Designing a minibinder against a Chloroflexota nuclease domain protein

The most distinctive residue of this site was a phenylalanine on a target helix, around which the starting binder gathered leucine, serine and tyrosine side chains. The target was a Phage-Barnase-EndoU-ColicinE5/D-RelE like nuclease 2 domain-containing protein from Chloroflexota, and the binder was a helical miniprotein of 93 residues. Every structure and outcome here reflects how a prediction model saw the interface, and none was measured in a lab.

Target sequence: MVLNEGDGPRRFVDERGNEVRLSDERLRHILRRHPEMAFQAHRFAETLAEPDAIAPSRSRPAVRLYYRLYPDLRGRNRYVCIVVKQERGYSFILTAYLDRRIKEE

Starting binder: MRRLSPGELRSLFEAFWLLLEGAIRSTGRAARKFDRAMEELLRLMRPYFSREEREELALAYWEAAARGRAMTREQRRRLRRELEEFFRAAGRR

Co-folded model of the target and the binder:
């Protein structure tokens, strides 16, 4: 997990070397919508850097879904899914959640 | 009582703090969204934290949210450090 470094957003590098950012405000949004992610933010770096699959979004062409399986998670939803919007220069996390399978759309 | 990994514990502390900080900066409808999110987080913490521990965290949240923007930057830093130690102590038991 990338620790909070004061005022700046958390920064990650994906499997292709692209920068991916996560603001505190966006993480608060994720926590409100997907409270189970309160236990998983330390896995964002690994999921982006070494995903098991990356799926496109059919409805949002600049959006990609990064999936990584964590067999040690309890319950049925053992994939971390990170939804990333690609921008010029860098990308940013829109949302994240736990899922039971990889959705290829 | 189940144990959290060091990574999970760090993630959880950060989540708790971010929701608390969101509440401090918010009023009205926005503040109620943070209250609901905190209630859900405390519920999810039940396997890992005793009732007494969860009640202390809930009180810390309510007191900070009630003070809101009246809290100085130094008071927020001190509260954050106290909460971080609370989570670390819980992880050591």
């Amino acid at each position: 997990m990338v620790l909070n470094e004061g005022d700046g957003p958390r920064r990650f590098v994906d499997e292709r070397g692209n920068e991916v950012r996560l603001s505190d405000e966006r993480l608060r949004h994720i926590l409100r919508r997907h409270p189970e992610m309160a236990f998983q933010a330390h896995r964002f770096a690994e999921t982006l850097a070494e995903p098991d699959a990356i799926a496109p979004s059919r409805s949002r062409p600049a959006v990609r879904l990064y999936y990584r399986l964590y067999p040690d998670l309890r319950g049925r939803n053992r994939y971390v899914c990170i939804v990333v919007k690609q921008e010029r220069g860098y990308s940013f996390i829109l949302t994240a959640y736990l899922d039971r399978r990889i959705k290829e759309e | 009582m189940r144990r959290l990994s060091p990574g999970e514990l760090r993630s959880l502390f950060e989540a708790f703090w971010l929701l608390l900080e969101g509440a401090i900066r918010s009023t009205g409808r926005a503040a109620r969204k943070f209250d609901r999110a905190m209630e859900e987080l405390l519920r999810l913490m039940r396997p890992y934290f005793s009732r007494e521990e969860r009640e202390e965290l809930a009180l810390a949240y309510w007191e900070a949210a009630a003070r809101g923007r009246a809290m100085t930057r130094e008071q927020r830093r001190r509260l954050r450090r106290e909460l971080e130690e609370f989570f670390r102590a819980a992880g050591r038991r």

That phenylalanine, Phe39, formed a nonpolar stretch of the target with Leu27, Leu31, Pro35 and Ala38, bordered by Asp24, His42 and several arginines. The binder's first helix ran from target His42 to Arg28, while its second covered Arg32 and Pro35. Each mutant was made from, and compared with, the best design up to that point, which I call the baseline.

F34I, in the binder's second helix, was predicted to bind far worse than the starting design. Binder Phe34 had rested against target Arg28 and Arg32, and with isoleucine the binder could not be placed reliably. An aromatic ring can lie favorably along arginine side chains, so losing it may have mattered in this background, though there was no dependable structure to confirm that.

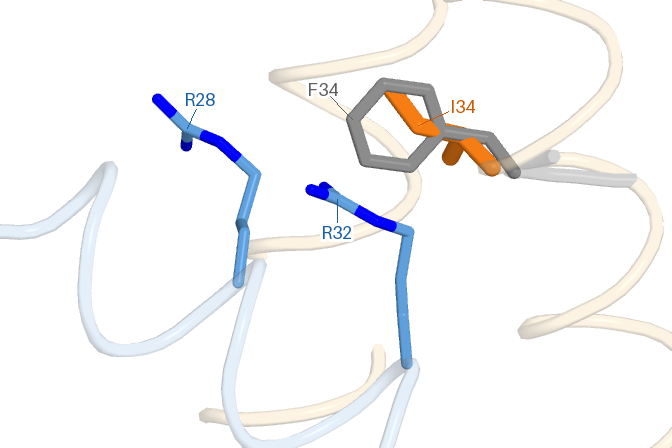
F34I is shown with target Arg28 and Arg32, with the old side chain in gray, the new one in orange and target residues in blue. The close-ups each come from a single predicted structure, whose polar contacts are dashed; the description keeps to bonds found in a majority of the models.

With W62E, in the third helix, the modelled interaction got stronger, and this mutant became the baseline. Neither the tryptophan nor the glutamate had a consistent contact with the target, so the contacts did not explain the gain. One possibility is that extra negative charge suited an arginine-rich binder approaching an arginine-rich site.

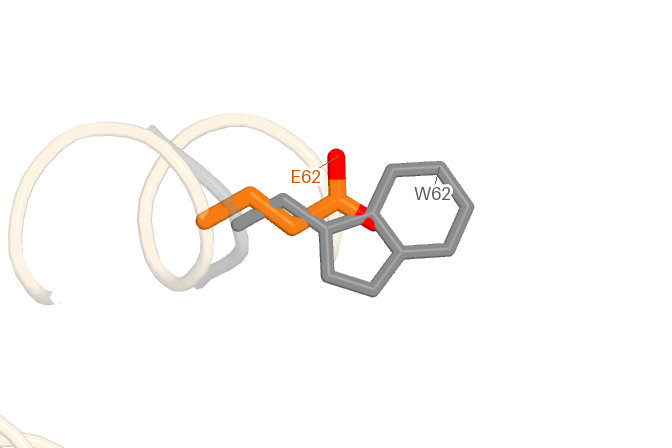
W62E is shown with no target residue near enough to draw.

R46E, in the second helix, increased predicted affinity and was carried forward as well. Binder position 46 made no lasting contact with the target in either form. Reversing its charge might have eased long-range repulsion from the target's arginines, but that is only an inference.

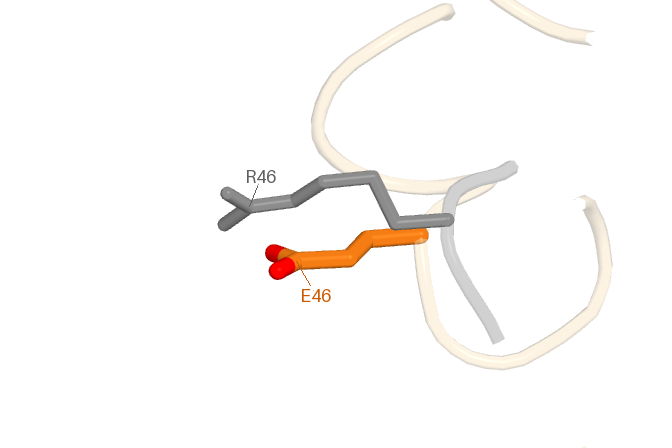
R46E is shown on the binder, with no target residue in drawing range.

L59R, in the third helix, was predicted to strengthen binding greatly, and it joined W62E and R46E in the baseline. Again, neither side chain engaged the target steadily. This change added positive charge, so a simple preference for a more negative binder could not account for all the gains. An effect on the binder's own fold or surface was plausible, since both this change and W62E replaced a hydrophobic residue on the same helix with a charged one.

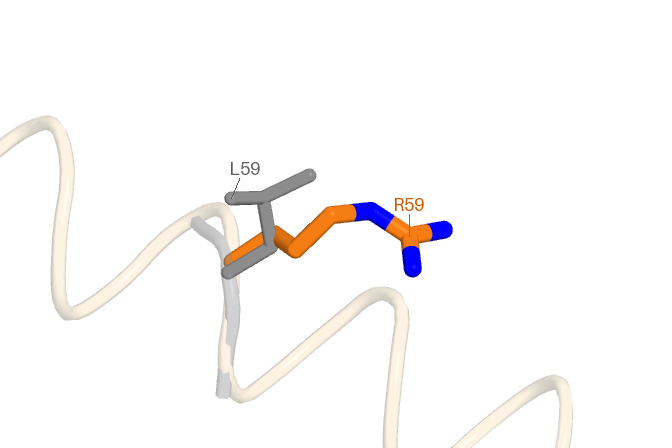
L59R is shown without target residues, none being close enough.

R73Y, in the fourth helix, left predicted affinity about where it was and was not kept. Binder Arg73 had no persistent partner on the target, and the tyrosine found none either. Removing a positive charge away from the interface was therefore not enough to help in every case.

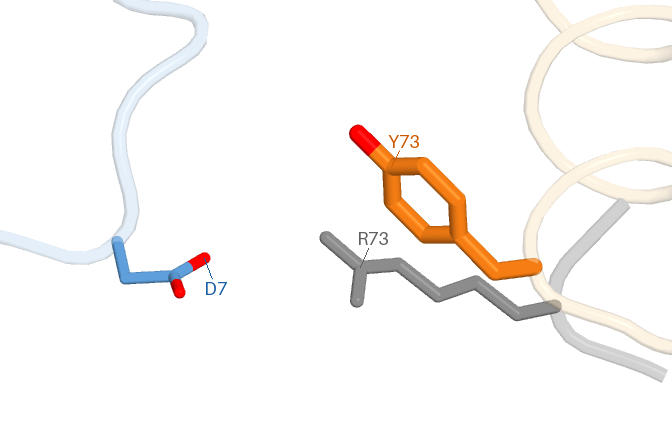
R73Y is shown with target Asp7.

L18E, in the first helix, underperformed the baseline in silico by a wide margin. Binder Leu18 had nestled among target Asp24, Leu27, Arg28 and Leu31, with its backbone hydrogen bonded to Arg28. The glutamate mutant had no trustworthy docked arrangement. The likely problem was putting a charged group, which is costly to strip of water, against the target's leucines.

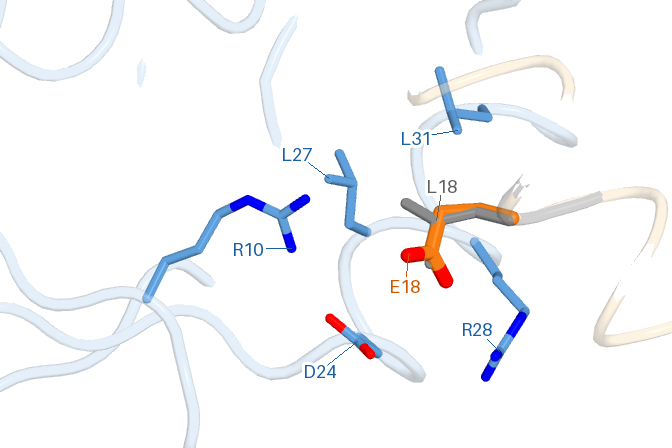
L18E is laid onto the earlier design's pose beside target Arg10, Asp24, Leu27, Arg28 and Leu31.

G7P, near the start of the first helix, was predicted to bind about as well as the baseline, which stayed unchanged. The backbone of binder Gly7 had hydrogen bonded to target His42, whereas proline leaned against that histidine. Binder Ser11 also lost its hydrogen bond to the target's Ala41 backbone, and binder Lys33, which by then lay against target Arg32, lost that packing. Proline is often tolerated in a helix's first turn, and its new contact may have offset the losses.

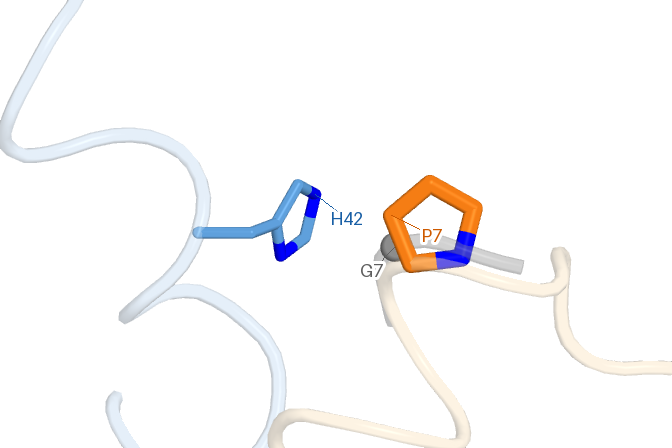
G7P is shown next to target His42.

E8F, one residue further along, made the modelled interaction much weaker. Binder Glu8 had lain against target His42, and with phenylalanine no convincing complex emerged. An aromatic ring can pair with histidine in principle, but this spot may have needed a more flexible, polar side chain.

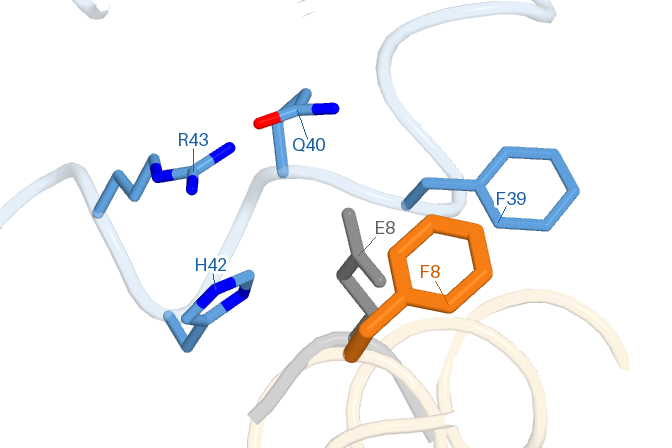
E8F is overlaid on the earlier design's pose with target Phe39, Gln40, His42 and Arg43.

E8D, at the same position, was predicted to weaken binding. Aspartate hydrogen bonded to target His42 in place of glutamate's packing. Meanwhile binder Arg2 came away from target Arg74, binder Leu4 left target Phe39, and binder Ser11 lost its bond to the target's Ala41 backbone. As the charge was the same, length seemed to matter: the shorter side chain may have reached His42 at its neighbors' expense. Glu8 stayed.

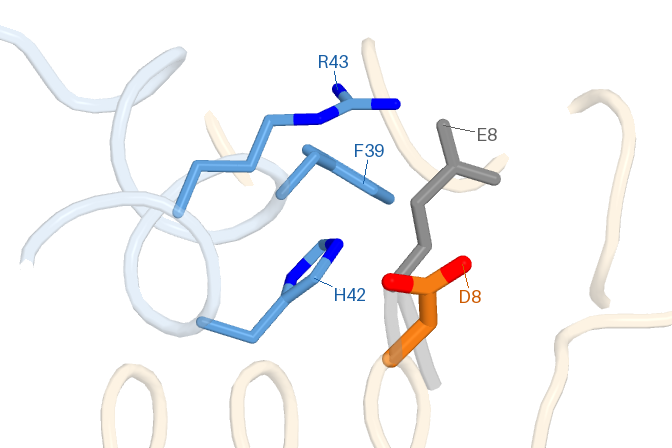
E8D is shown with target Phe39, His42 and Arg43.

For L12W, also in the first helix, predicted affinity decreased sharply. Binder Leu12 had touched target Phe39 and shared a backbone-to-backbone hydrogen bond with target Ala38. Tryptophan contacted both residues but lacked that bond, and binder Arg2 and Leu4 lost their respective contacts with target Arg74 and Phe39. The bulky ring probably disturbed the close fit around Phe39.

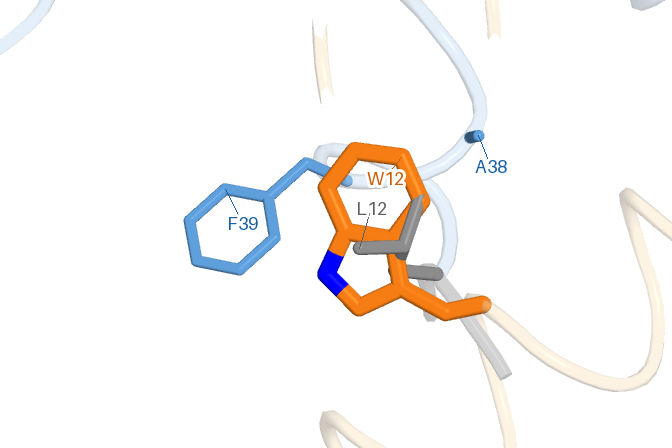
L12W is shown against target Ala38 and Phe39.

L18R was predicted to bind much worse. The snug fit of binder Leu18 against target Asp24, Leu27, Arg28 and Leu31 gave way to a complex with no reliable geometry. Arginine might have paired with Asp24, yet both charges had now fared badly here, which suggested that the position needed a nonpolar side chain.

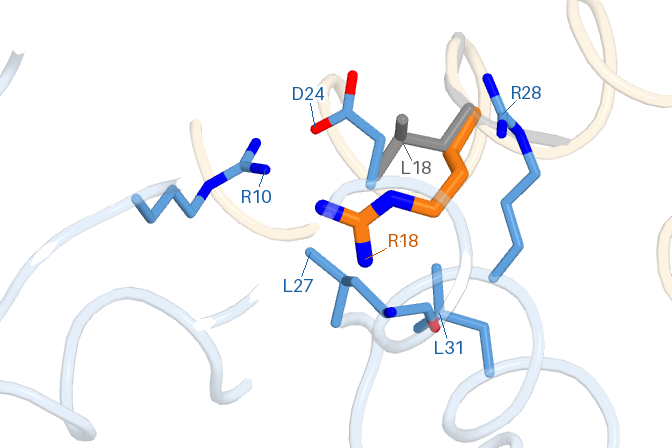
L18R is laid onto the earlier design's pose among target Arg10, Asp24, Leu27, Arg28 and Leu31.

E21D, later in the first helix, performed on a par with the baseline in silico and was not adopted. Aspartate kept the salt bridge that binder Glu21 had made with target Arg28, while its nearby like charge switched from target Asp24 to Glu5. Either acid apparently served, in contrast to position 8.

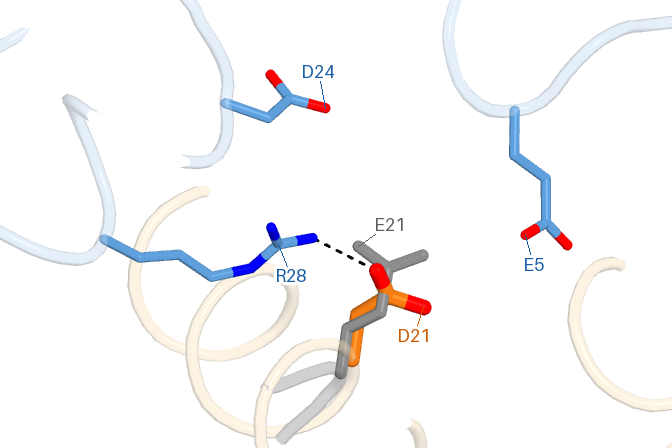
E21D is shown with target Glu5, Asp24 and Arg28.

F34T made little difference to predicted binding, so Phe34 was retained. Where the ring had lain along target Arg28 and Arg32, threonine only grazed Arg32. Binder Leu18 lost contact with target Leu31 and binder Glu21 lost its salt bridge to Arg28, although binder Lys33 no longer sat near the like charge of Arg32. The ring was thus dispensable in this baseline. The contacts did not explain why isoleucine had fared so differently, and that mutant had been made before W62E, R46E and L59R were present.

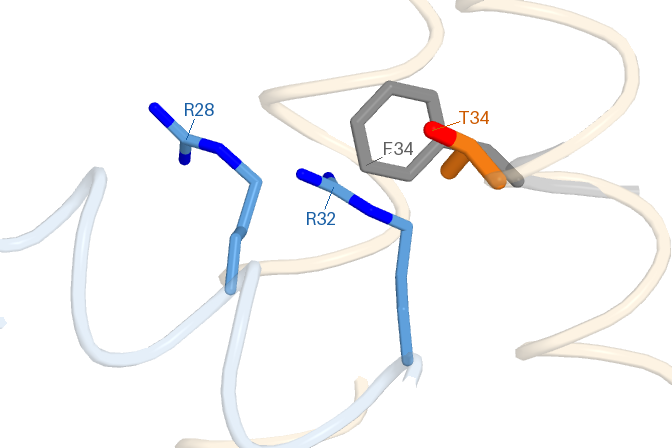
F34T is shown beside target Arg28 and Arg32.

With A15S, in the middle of the first helix, the modelled interaction held roughly steady, and alanine stayed in the baseline. Serine kept the contacts of binder Ala15 with target Leu31 and Ala38 and added a hydrogen bond to the Ala38 backbone. Binder Leu18 lost touch with Leu31, and binder Lys33 lost both its packing and its like-charge approach to target Arg32. A small hydroxyl seemed to fit, but the extra bond brought no net benefit.

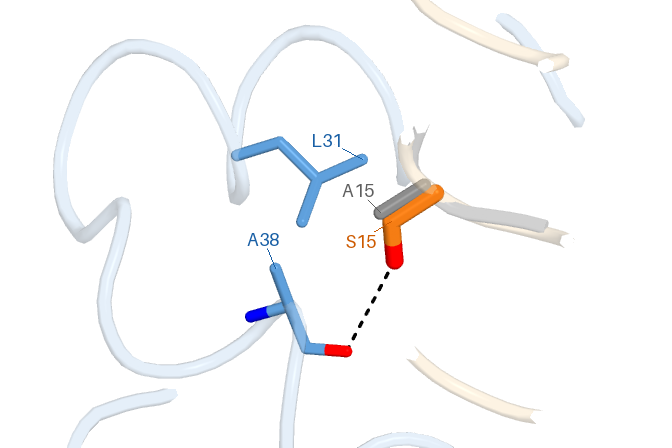
A15S is shown with target Leu31 and Ala38.

A15W brought a large decrease in predicted affinity. Tryptophan reached beyond target Leu31 and Ala38 to Leu27, Ile30, Met37 and Ala41, and hydrogen bonded to the backbones of Met37 and Ala38. The binder shifted, however: its Glu8 moved from target His42 to Phe39, and its Ser11 gained contacts with Gln40 and Ala41. Binder Leu12 lost its backbone bond to Ala38, and binder Leu18 left Asp24. The ring probably acted as a wedge, making contacts of its own while pushing the helix out of place.

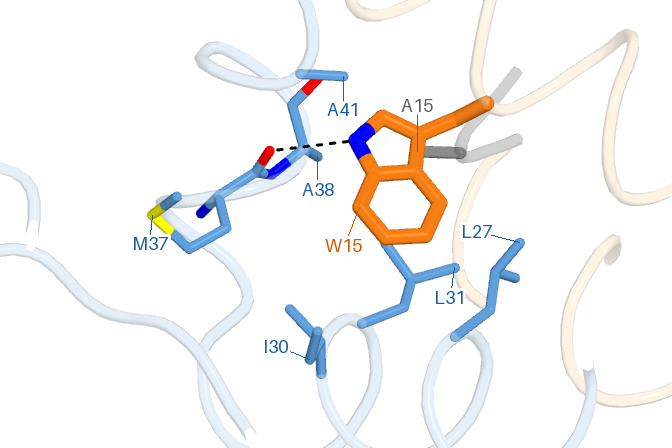
A15W is shown among target Leu27, Ile30, Leu31, Met37, Ala38 and Ala41.

L4R, in the loop before the first helix, was predicted to weaken binding severely. Binder Leu4 had helped cover target Phe39, whereas arginine found no stable partner and the binder docked differently. This suggested that a nonpolar contact from a loop helped set the orientation of the whole binder.

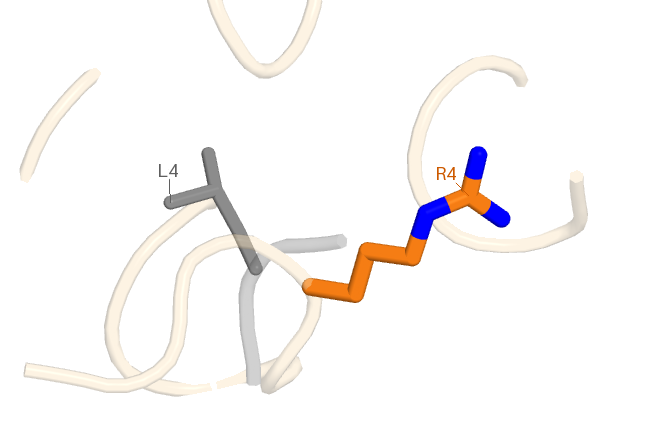
L4R is shown with the old binder laid onto the new pose and no target residue close enough to draw.

Y48W, in the loop after the second helix, underperformed in silico. Both aromatic side chains sat against target Phe39, but in the mutant binder Arg2 no longer rested on target Arg74. The hydrogen bond from binder Tyr48 to Arg74 in the starting design was already absent from the baseline, so its loss was not the explanation. The larger ring may simply have fitted this edge less well.

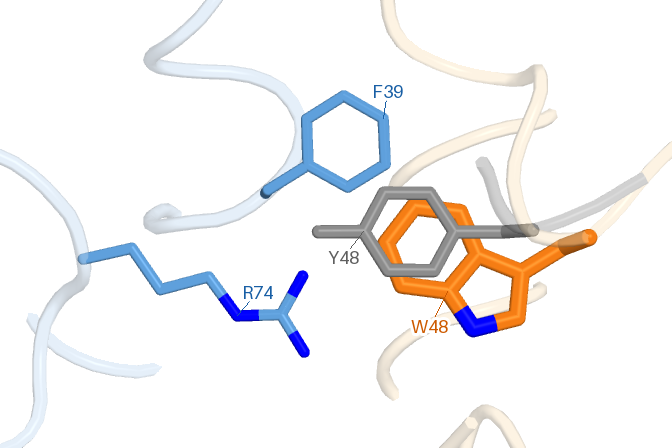
Y48W is shown with target Phe39 and Arg74.

G22Q, in the first helix, left the modelled interaction far weaker. Binder Gly22 had only brushed target Arg28, and glutamine hydrogen bonded to it. Binder Glu8 and Ser11 gained contacts with target Phe39 and Ala41, respectively, but binder Ala15 came off Ala38, and binder Leu18 lost both Leu31 and its backbone bond to Arg28. Adding a side chain here appeared to loosen the center of the interface.

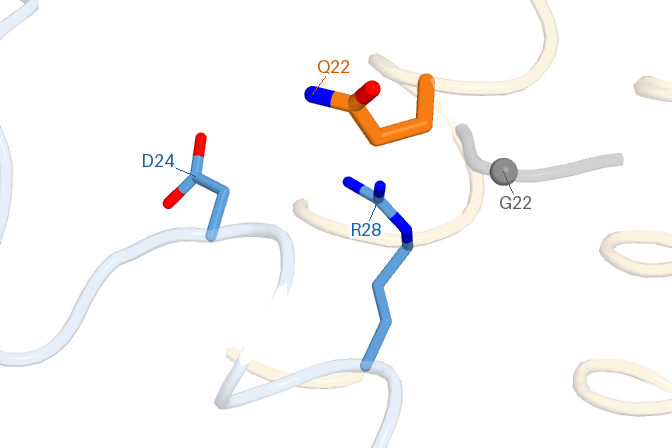
G22Q is shown near target Asp24 and Arg28.

The best design overall carried W62E, R46E and L59R. It was predicted to bind far better than the start, with a confidently modelled interface, although none of the changed residues contacted the target steadily.

Final binder: MRRLSPGELRSLFEAFWLLLEGAIRSTGRAARKFDRAMEELLRLMEPYFSREEREELARAYEEAAARGRAMTREQRRRLRRELEEFFRAAGRR

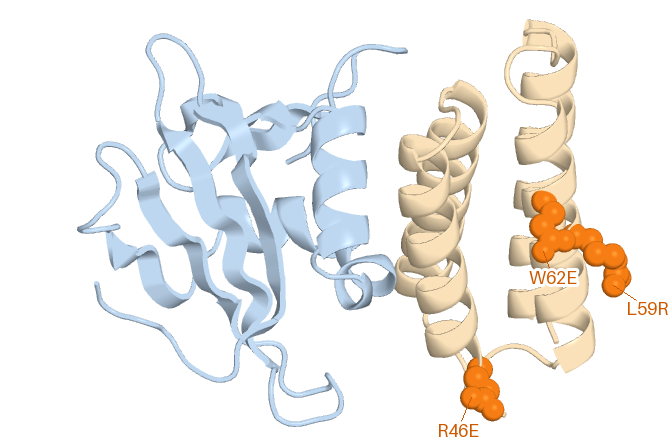
The whole final complex is shown with the target in pale blue, the binder in pale orange and the side chains that differ from the start as orange spheres.

Taken together, the predictions favored a binder whose first helix lay close along the target's nonpolar stretch. That meant leucine at binder position 18 against target Leu27 and Leu31, a small residue such as alanine or serine at 15, and glycine over glutamine at 22. Around target Phe39 they favored leucines at binder positions 4 and 12 and tyrosine over tryptophan at 48. Beside target His42, glutamate was the preferred residue at 8, with binder Ser11, which was never varied, supplying hydrogen bonds. There was more latitude at 7, which accepted proline, and at 21, where either acid paired with target Arg28, while the evidence at 34 was mixed.

The changes to avoid, according to the predictions, were charged residues at 18, arginine at 4 and large rings at 8, 12 or 15. New hydrogen bonds did not pay when they came with the loss of existing packing. The favored route was to preserve that fit and use charged residues away from the interface, with glutamate at binder positions 46 and 62 and arginine at 59.